A tryptophan sits midway along a β-strand of the target, a histidine phosphatase family protein from Actinomycetes. An 82-residue minibinder is modelled with its own second strand paired against that one and its helix lying nearby. Every structure and binding effect here is a computational prediction, with no experimental measurement behind it.

Target sequence: MPDVIRLVTHAELEEATTNDRQLSVSARLEAVLADGRSVVLLDDRGWSQSGPPGIRRYVTAEQIEATARTVVGPDEPFGGRTWEQMEDDHWGHLAGLLRHRGVDVTGGQLARLPHDVVLGERLRAWLA

Starting binder: RVPKSASYMSPNGGGSPPIIALVEDEDGEEHPITFKAWRKVINEDGEEEKVNIPISEKQAREILAAEAGVDPEDVDLEYLPQ

Structure prediction before any mutation:
């Protein structure tokens, strides 16, 4: 199996829950392999931002990119755990999904890969 | 340009969403932009349902830093009155 060379998070507008006062975005995290194939790691993540009418005025692509990286990342520490332990668990679990598919990678290796965010067509149009 | 803010309210998985920015409208009035992270789950009826996930202070710093164009370590957190 080819190696993983980068991570990509696809951020896309959720039309049903986006309106003049609220932006809703889904986030899908994928691992990109050296041969160009992609493996979905997470597709259950997302967020909503709410505010005054015309909320688009207060949202930038840069903010969306930062938020997308955050919401596909580890959860807040609990029960005396450190951020390092939460990161290790998160990336270790995702690495396990890849190893199950025959892709040889550790959680540490995943966490250190370049991580790009791609804005979907609906989200780009909404920002325009 | 969207006005930037370093304001932050504590995350709460069972309460109000954290406020990630204060913005000014055309009349100079401030409004919060609230943020709610979620995860999709499949409920007992087999339908997709969103459940709110609290964000941490670390996550809030990362979001606010991107809006302000600074490093997360340089974000001054402020807590709004509840």
């Amino acid at each position: 199996m080819p190696d993983v060379i980068r991570l990509v998070t696809h951020a896309e507008l959720e039309e049903a829950t986006t309106n003049d006062r609220q932006l809703s975005v889904s986030a899908r995290l994928e691992a990109v392999l050296a041969d160009g194939r992609s493996v979905v790691l997470l597709d259950d993540r997302g967020w909503s931002q709410s505010g005054p009418p015309g909320i688009r005025r207060y949202v930038t692509a840069e903010q969306i990119e930062a938020t997308a990286r955050t919401v596909v990342g580890p959860d807040e520490p609990f029960g005396g755990r450190t951020w390092e332990q939460m990161e290790d668990d998160h990336w270790g679990h995702l690495a396990g999904l890849l190893r199950h598919r025959g892709v040889d990678v550790t959680g540490g290796q995943l966490a250190r890969l370049p991580h790009d965010v791609v804005l979907g067509e609906r989200l780009r149009a909404w920002l325009a | 340009r969207v006005p930037k803010s370093a304001s932050y309210m504590s995350p709460n998985g069972g309460g109000s969403p954290p406020i990630i920015a204060l913005v000014e409208d055309e009349d100079g009035e401030e409004h919060p932009i609230t943020f709610k992270a979620w995860r999709k789950v499949i409920n007992e009826d087999g339908e997709e349902e969103k459940v709110n996930i609290p964000i941490s202070e670390k996550q809030a710093r990362e979001i606010l830093a991107a809006e302000a164009g600074v490093d997360p370590e340089d974000v001054d957190l402020e807590y709004l009155p509840q």

All substitutions are in the binder, and each mutant is made from the best design so far.

## E26→L

The binder's loop residue E26 lies against target R57 and forms a salt bridge with it. Would leucine here bind more weakly or more strongly? Probably neither: the prediction is roughly equal, and E26 stays. Leucine only grazes R57, which suggests that the salt bridge contributes little.

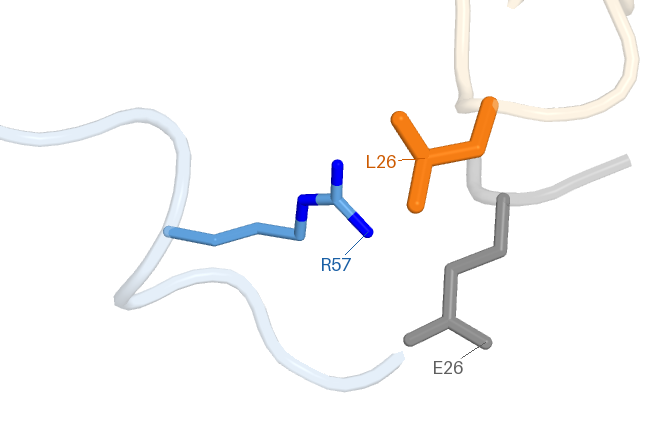
E26→L beside target R57, with the old side chain gray, the new one orange and target residues blue. Only one of the repeated predictions is pictured each time, with dashes for its possible hydrogen bonds; the text goes by what most predictions agree on, which may be fewer bonds.

## K36→P + I53→R

Binder K36 makes a backbone hydrogen bond with target S48, while I53, in a loop, hardly reaches target D75. What does this pair do to the bound state? It is predicted to be severely destabilised, and the pair is dropped.

No reliable pose emerges, so there are no new contacts to read. Proline is the natural suspect, since it lacks the amide hydrogen used in strand pairing, but this mutant cannot separate the two substitutions.

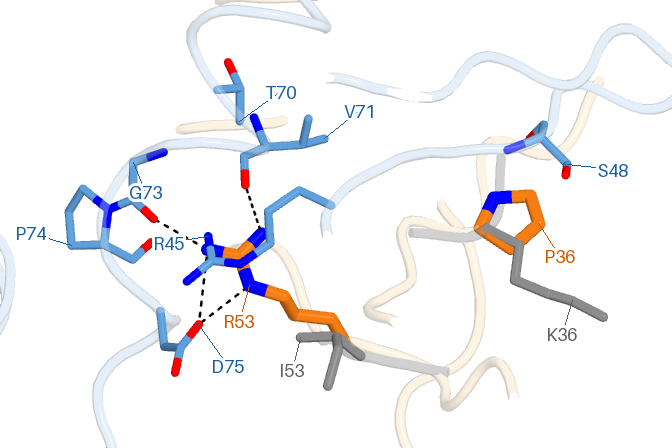
K36→P + I53→R, with target residues including S48 and D75.

## K36→R

Binder K36, paired through its backbone with target S48, now becomes arginine. True or false: this favors binding? True, by prediction, and this mutant becomes the best design so far.

R36 keeps the same backbone bond. Nearby, binder F35 shifts from target W47 and T67 toward Q63, and binder Q59 gains a hydrogen bond to the target's T70 backbone. Arginine itself finds no new partner, so the contacts offer no clear explanation.

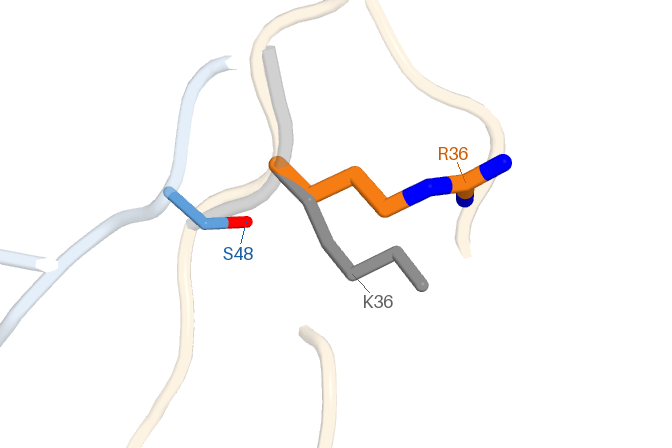
K36→R beside target S48.

## F35→Q + E67→K

F35, on the binder's pairing strand, rests against target Q49 and Q63. E67, on the binder's helix, only brushes target Y58 and Q63. Where should this mutant rank against the best design so far? Below it in predicted binding, so neither substitution is kept.

Q35 contacts target W47 and Q49, while K67 remains at arm's length. Losing an aromatic ring may be the cost, though either substitution could be responsible.

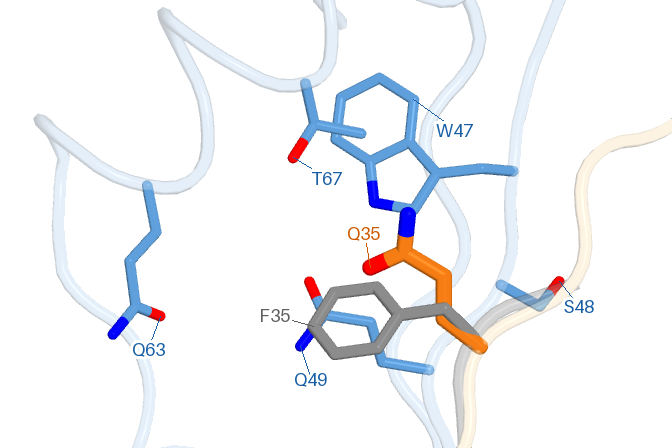
F35→Q among target W47, Q49, Q63 and T67.

## T34→I

Binder T34 shares a backbone hydrogen bond with target S50. Is the binder worse with isoleucine there? No, it is expected to bind about the same, and T34 remains. The bond survives, probably because it needs no particular side chain and both β-branched residues suit a strand.

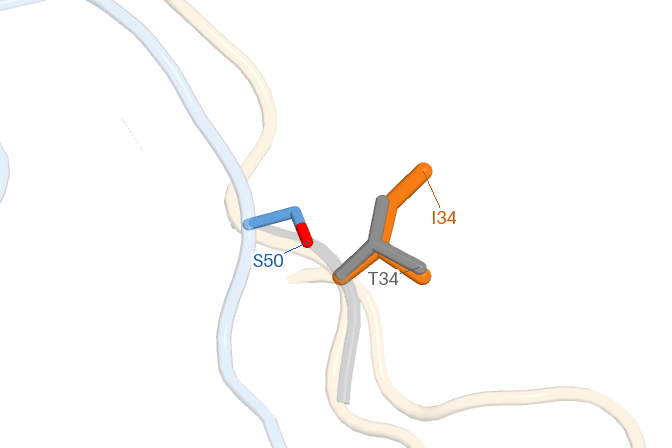
T34→I beside target S50.

## F35→Q

Now the binder's F35, lying against target Q49 and Q63, is replaced alone. Is predicted binding weaker or stronger? Weaker, so phenylalanine stays.

Q35 touches target W47 and Q49, while binder I33 loses target Y58 and binder Q59 loses its hydrogen bonds to the target backbone. This substitution is enough to account for the earlier pair's setback. A flexible, polar amide probably fills the space less well than a flat, nonpolar ring.

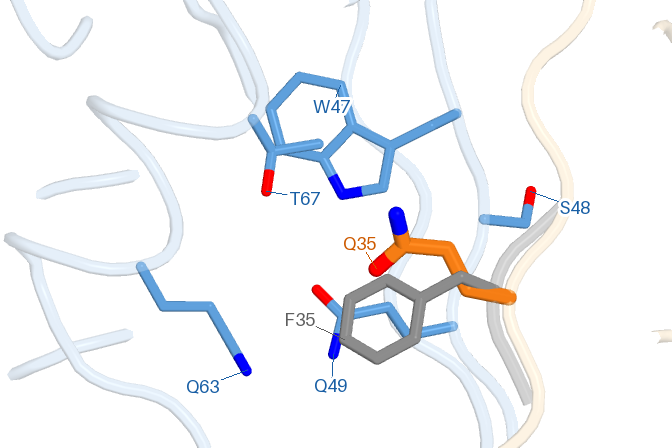
F35→Q on its own, with target W47, Q49, Q63 and T67.

## S7→A + A37→L

Binder S7 sits in a loop with no lasting target contact. A37, on the pairing strand, barely reaches target G46, W47 and V71. How does the bound state respond? It is stabilised in the model, and both substitutions are carried forward.

L37 nestles against target V71, while A7 still has no steady partner. Binder K50 and E62 also gain hydrogen bonds to target T17 and T70, respectively. Leucine plausibly fills a hydrophobic gap that alanine leaves open, although it is not tested alone.

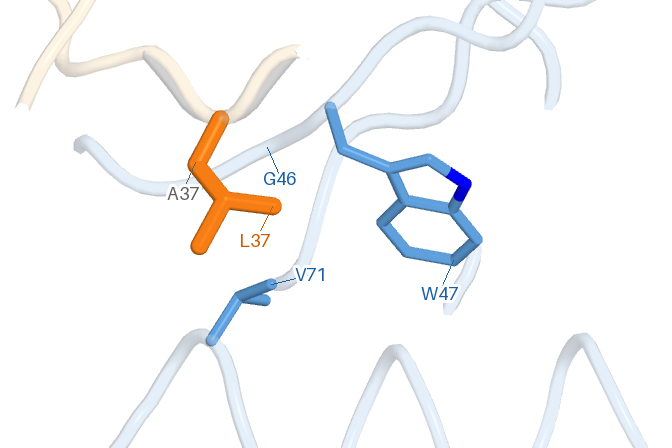
A37→L with target G46, W47 and V71.

## I55→N + S56→V

In the loop before the binder's helix, I55 skims target E76, and S56 both rests on it and hydrogen-bonds to it through the backbone. True or false: this pair favors binding? False; it is predicted to disfavor binding and is discarded.

N55 remains marginal. V56 contacts target E76 and W83, but the hydrogen bond is gone, as are those from binder W38 to target W47 and binder K50 to target T17. Either substitution might unsettle the loop.

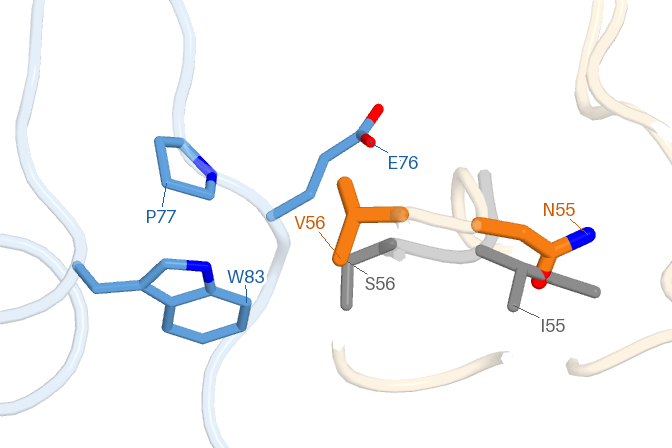
I55→N + S56→V near target E76, P77 and W83.

## R36→L + I53→R

Binder R36 pairs through its backbone with target S48, and binder I53 is barely in touch with target D75. How does this mutant rank? Level with the best design so far in predicted binding, and it is not adopted.

L36 preserves the backbone bond, and R53 forms a salt bridge with D75. Opposing effects could be cancelling. Still, arginine at 53 is tolerated here, which strengthens the case against proline at 36.

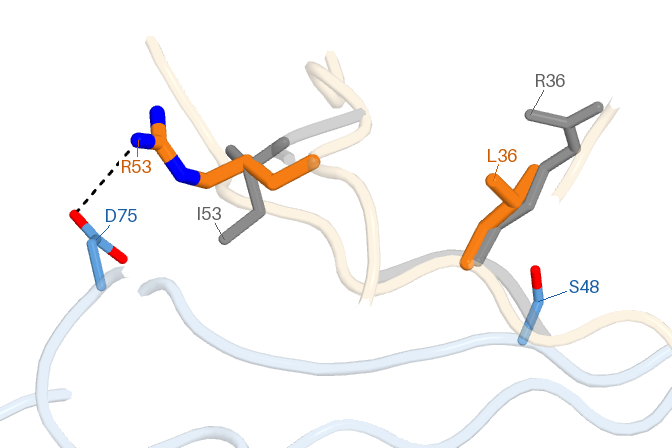
R36→L + I53→R with target S48 and D75.

## P32→E + I33→L

At the start of the binder's pairing strand, P32 lightly touches target S50, G51 and P52, while I33 lies against target I55 and Y58. Does this pair make a worse binder? No, the computed binding is about the same, and the originals stay. Both new residues keep the old contacts, so leucine seems an adequate hydrophobic stand-in.

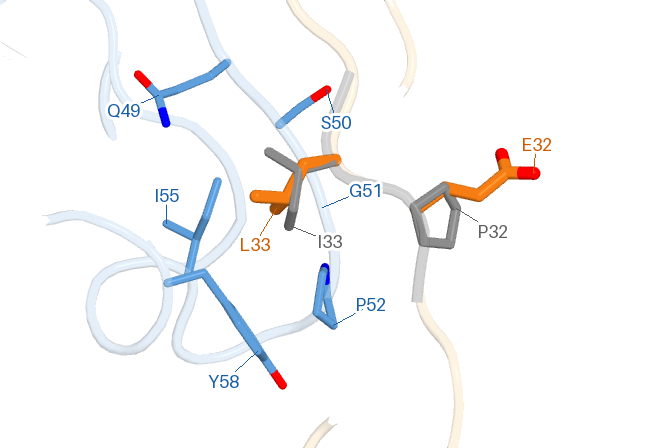
P32→E + I33→L near target S50, G51, P52, I55 and Y58.

## K40→E

Binder K40 forms a salt bridge with target E14, and it also rests on target D44 and shares a backbone hydrogen bond with it. Would reversing the charge weaken or strengthen binding? Most likely neither; the two are predicted to be roughly equal, and K40 stays.

E40 loses the salt bridge but retains the D44 contacts. Apparently the charge matters little at this end of the strand.

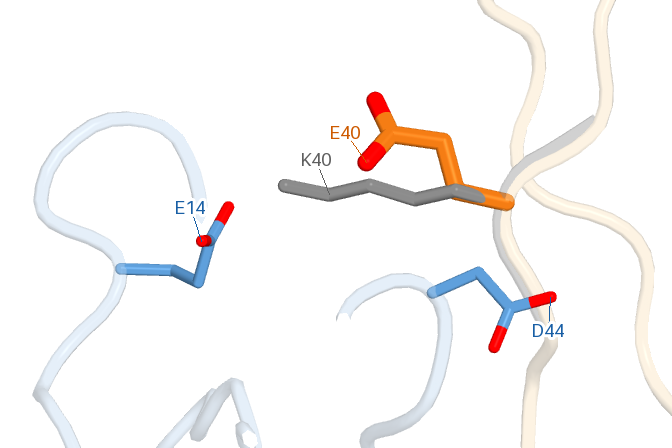
K40→E with target E14 and D44.

## E67→K

The binder's helix residue E67, only just touching target Y58 and Q63, now changes alone. What happens to the bound state? It is predicted to be stabilised, making this the best design so far.

K67 hydrogen-bonds to target Q63 and the backbone of Y58. Lysine is long and can donate hydrogen bonds to carbonyl oxygens, which glutamate ordinarily cannot. These bonds are absent in the earlier pairing with F35→Q, which may have masked the benefit.

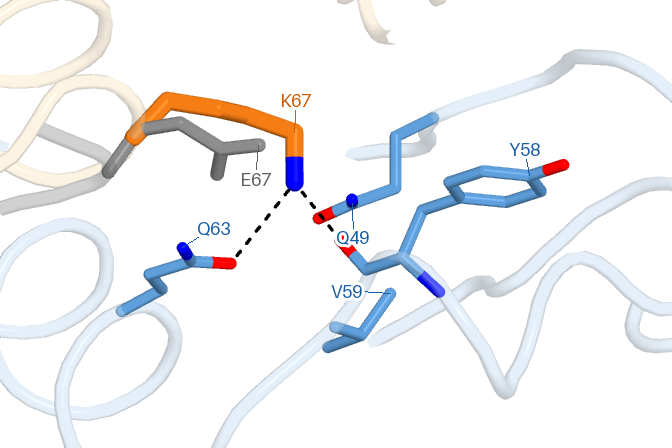
E67→K among target Q49, Y58, V59 and Q63.

## F35→Q with K67 in place

In the updated design, binder F35 rests on target Q49. True or false: glutamine now favors binding? False; predicted binding falls sharply, and F35 is retained.

Q35 again contacts target W47 and Q49, but binder K67 loses its hydrogen bonds and binder A66 leaves target Q63. The ring may help seat the helix against the target.

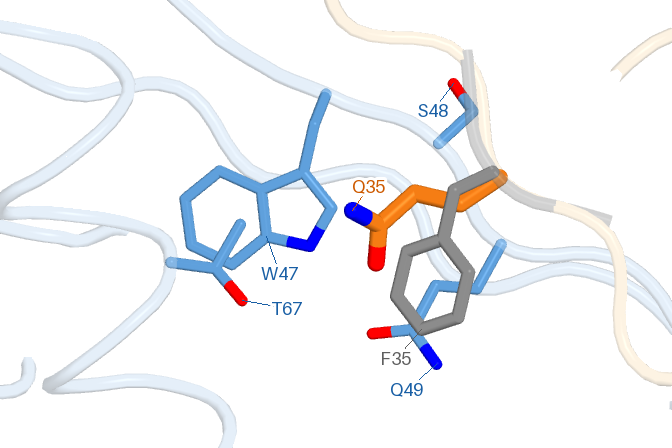
F35→Q with target W47, S48, Q49 and T67.

## P17→K

Binder P17 lies in a loop without a steady target partner. Where does the lysine mutant rank? The prediction puts it level with the best design so far, which stands. K17 finds no lasting contact either, so the added charge appears to go unused.

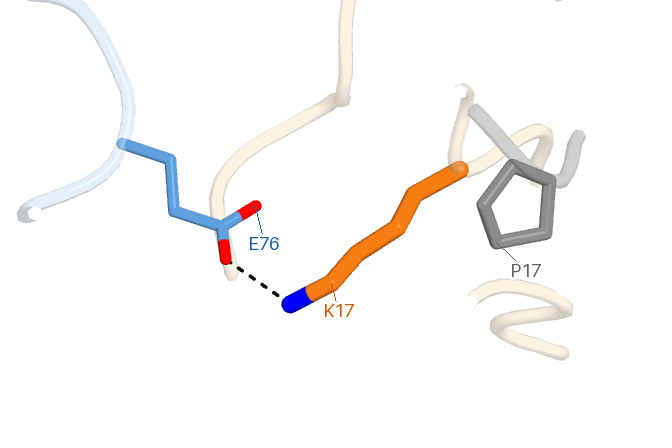
P17→K with target E76.

## G69→E

Binder G69, in the loop after the helix, makes no sustained target contact. Is the binder worse with glutamate? No, it is modelled as binding about the same, and glycine stays. E69 also remains clear of the target, and a new contact between binder W38 and target V25 brings no evident gain.

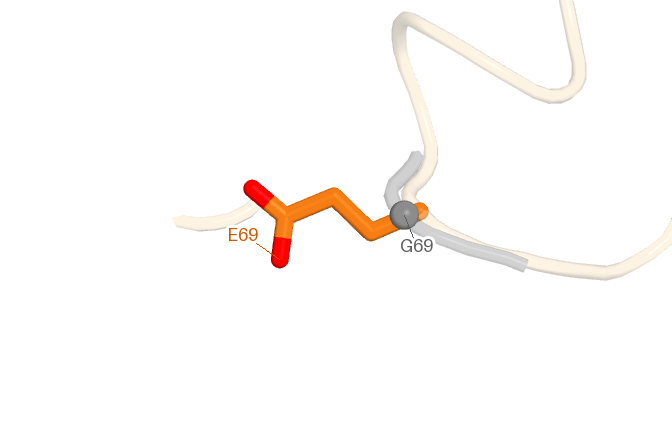
G69→E, with no target residue close enough to draw.

## D76→E

The binder's D76 is another loop residue away from the interface. Would a longer acidic side chain bind more weakly or more strongly? Probably neither; predicted binding is roughly equal, and aspartate is kept. The glutamate has the same charge and no target partner, while binder I33 slips off target I55 at no apparent cost.

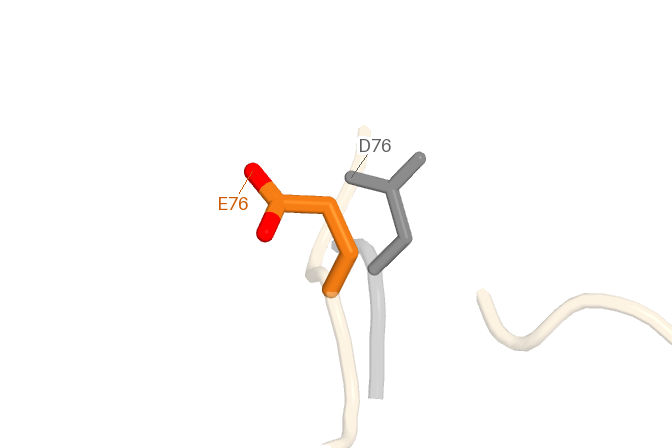
D76→E, with no target residue within drawing range.

## T34→I + F35→Q

Binder T34 pairs through its backbone with target S50, and its neighbour F35 lies on target Q49. How does changing both affect the bound state? It is destabilised in the prediction, and the pair is rejected.

I34 keeps the backbone bond, Q35 touches target W47 and Q49, and binder A66 again loses target Q63. Given their separate results, glutamine is the likely cause. K67 keeps its hydrogen bonds this time, so their loss cannot be the whole reason glutamine fares poorly.

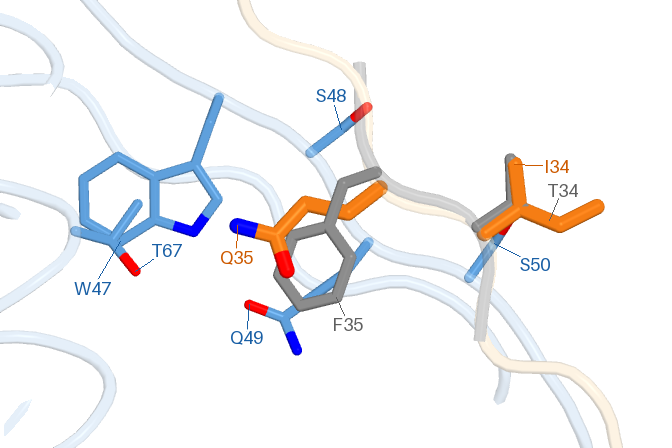
T34→I + F35→Q with target W47, Q49, S50 and T67.

## L80→V

Binder L80, near the C-terminus, has no stable contact with the target. True or false: valine favors binding? False; binding is expected to be essentially unaffected, and leucine remains. V80 is likewise off the interface, probably too remote for its size to matter.

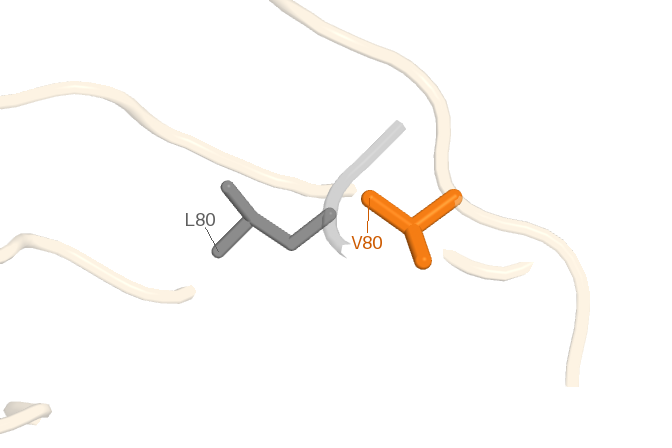
L80→V, with the old binder laid onto the new pose and no target residue close enough to draw.

## What this target wants

The best design overall carries S7→A + K36→R + A37→L + E67→K. Its modelled interface is confident, and its predicted binding is far better than the starting design's.

Final binder: RVPKSAAYMSPNGGGSPPIIALVEDEDGEEHPITFRLWRKVINEDGEEEKVNIPISEKQAREILAAKAGVDPEDVDLEYLPQ

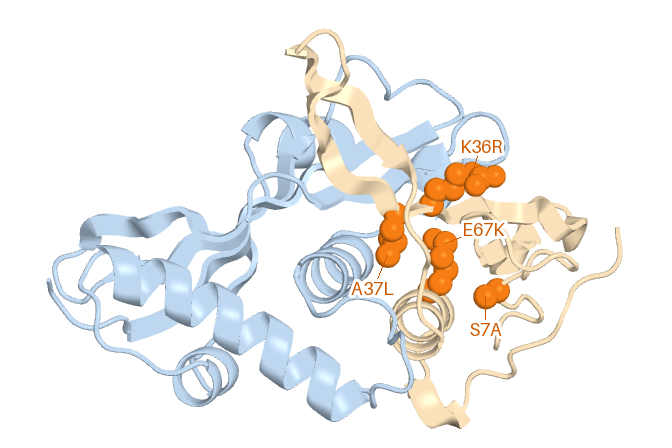
The whole final complex, with the target pale blue, the binder pale orange and side chains that differ from the start as orange spheres.

The predictions favor an intact pairing strand, with the backbones of binder positions 34, 36, 38 and 40 bonded to target S50, S48, G46 and D44, respectively. Along it, they favor phenylalanine at 35 and arginine over lysine at 36. A hydrophobic side chain fits at 33, and leucine at 37 probably helps by reaching target V71. Binder W38 lies against target E14, S26, R45, G46 and W47, and binder R39 forms a salt bridge with target D75, although neither is ever varied. On the helix, lysine is favored at 67, donating hydrogen bonds to target Y58 and Q63.

The predictions argue against glutamine at 35, against I55→N + S56→V, and, by inference, against proline in the pairing strand. They show little return from the salt bridges at binder positions 26 and 40, or from lone substitutions in loops that do not reach the target.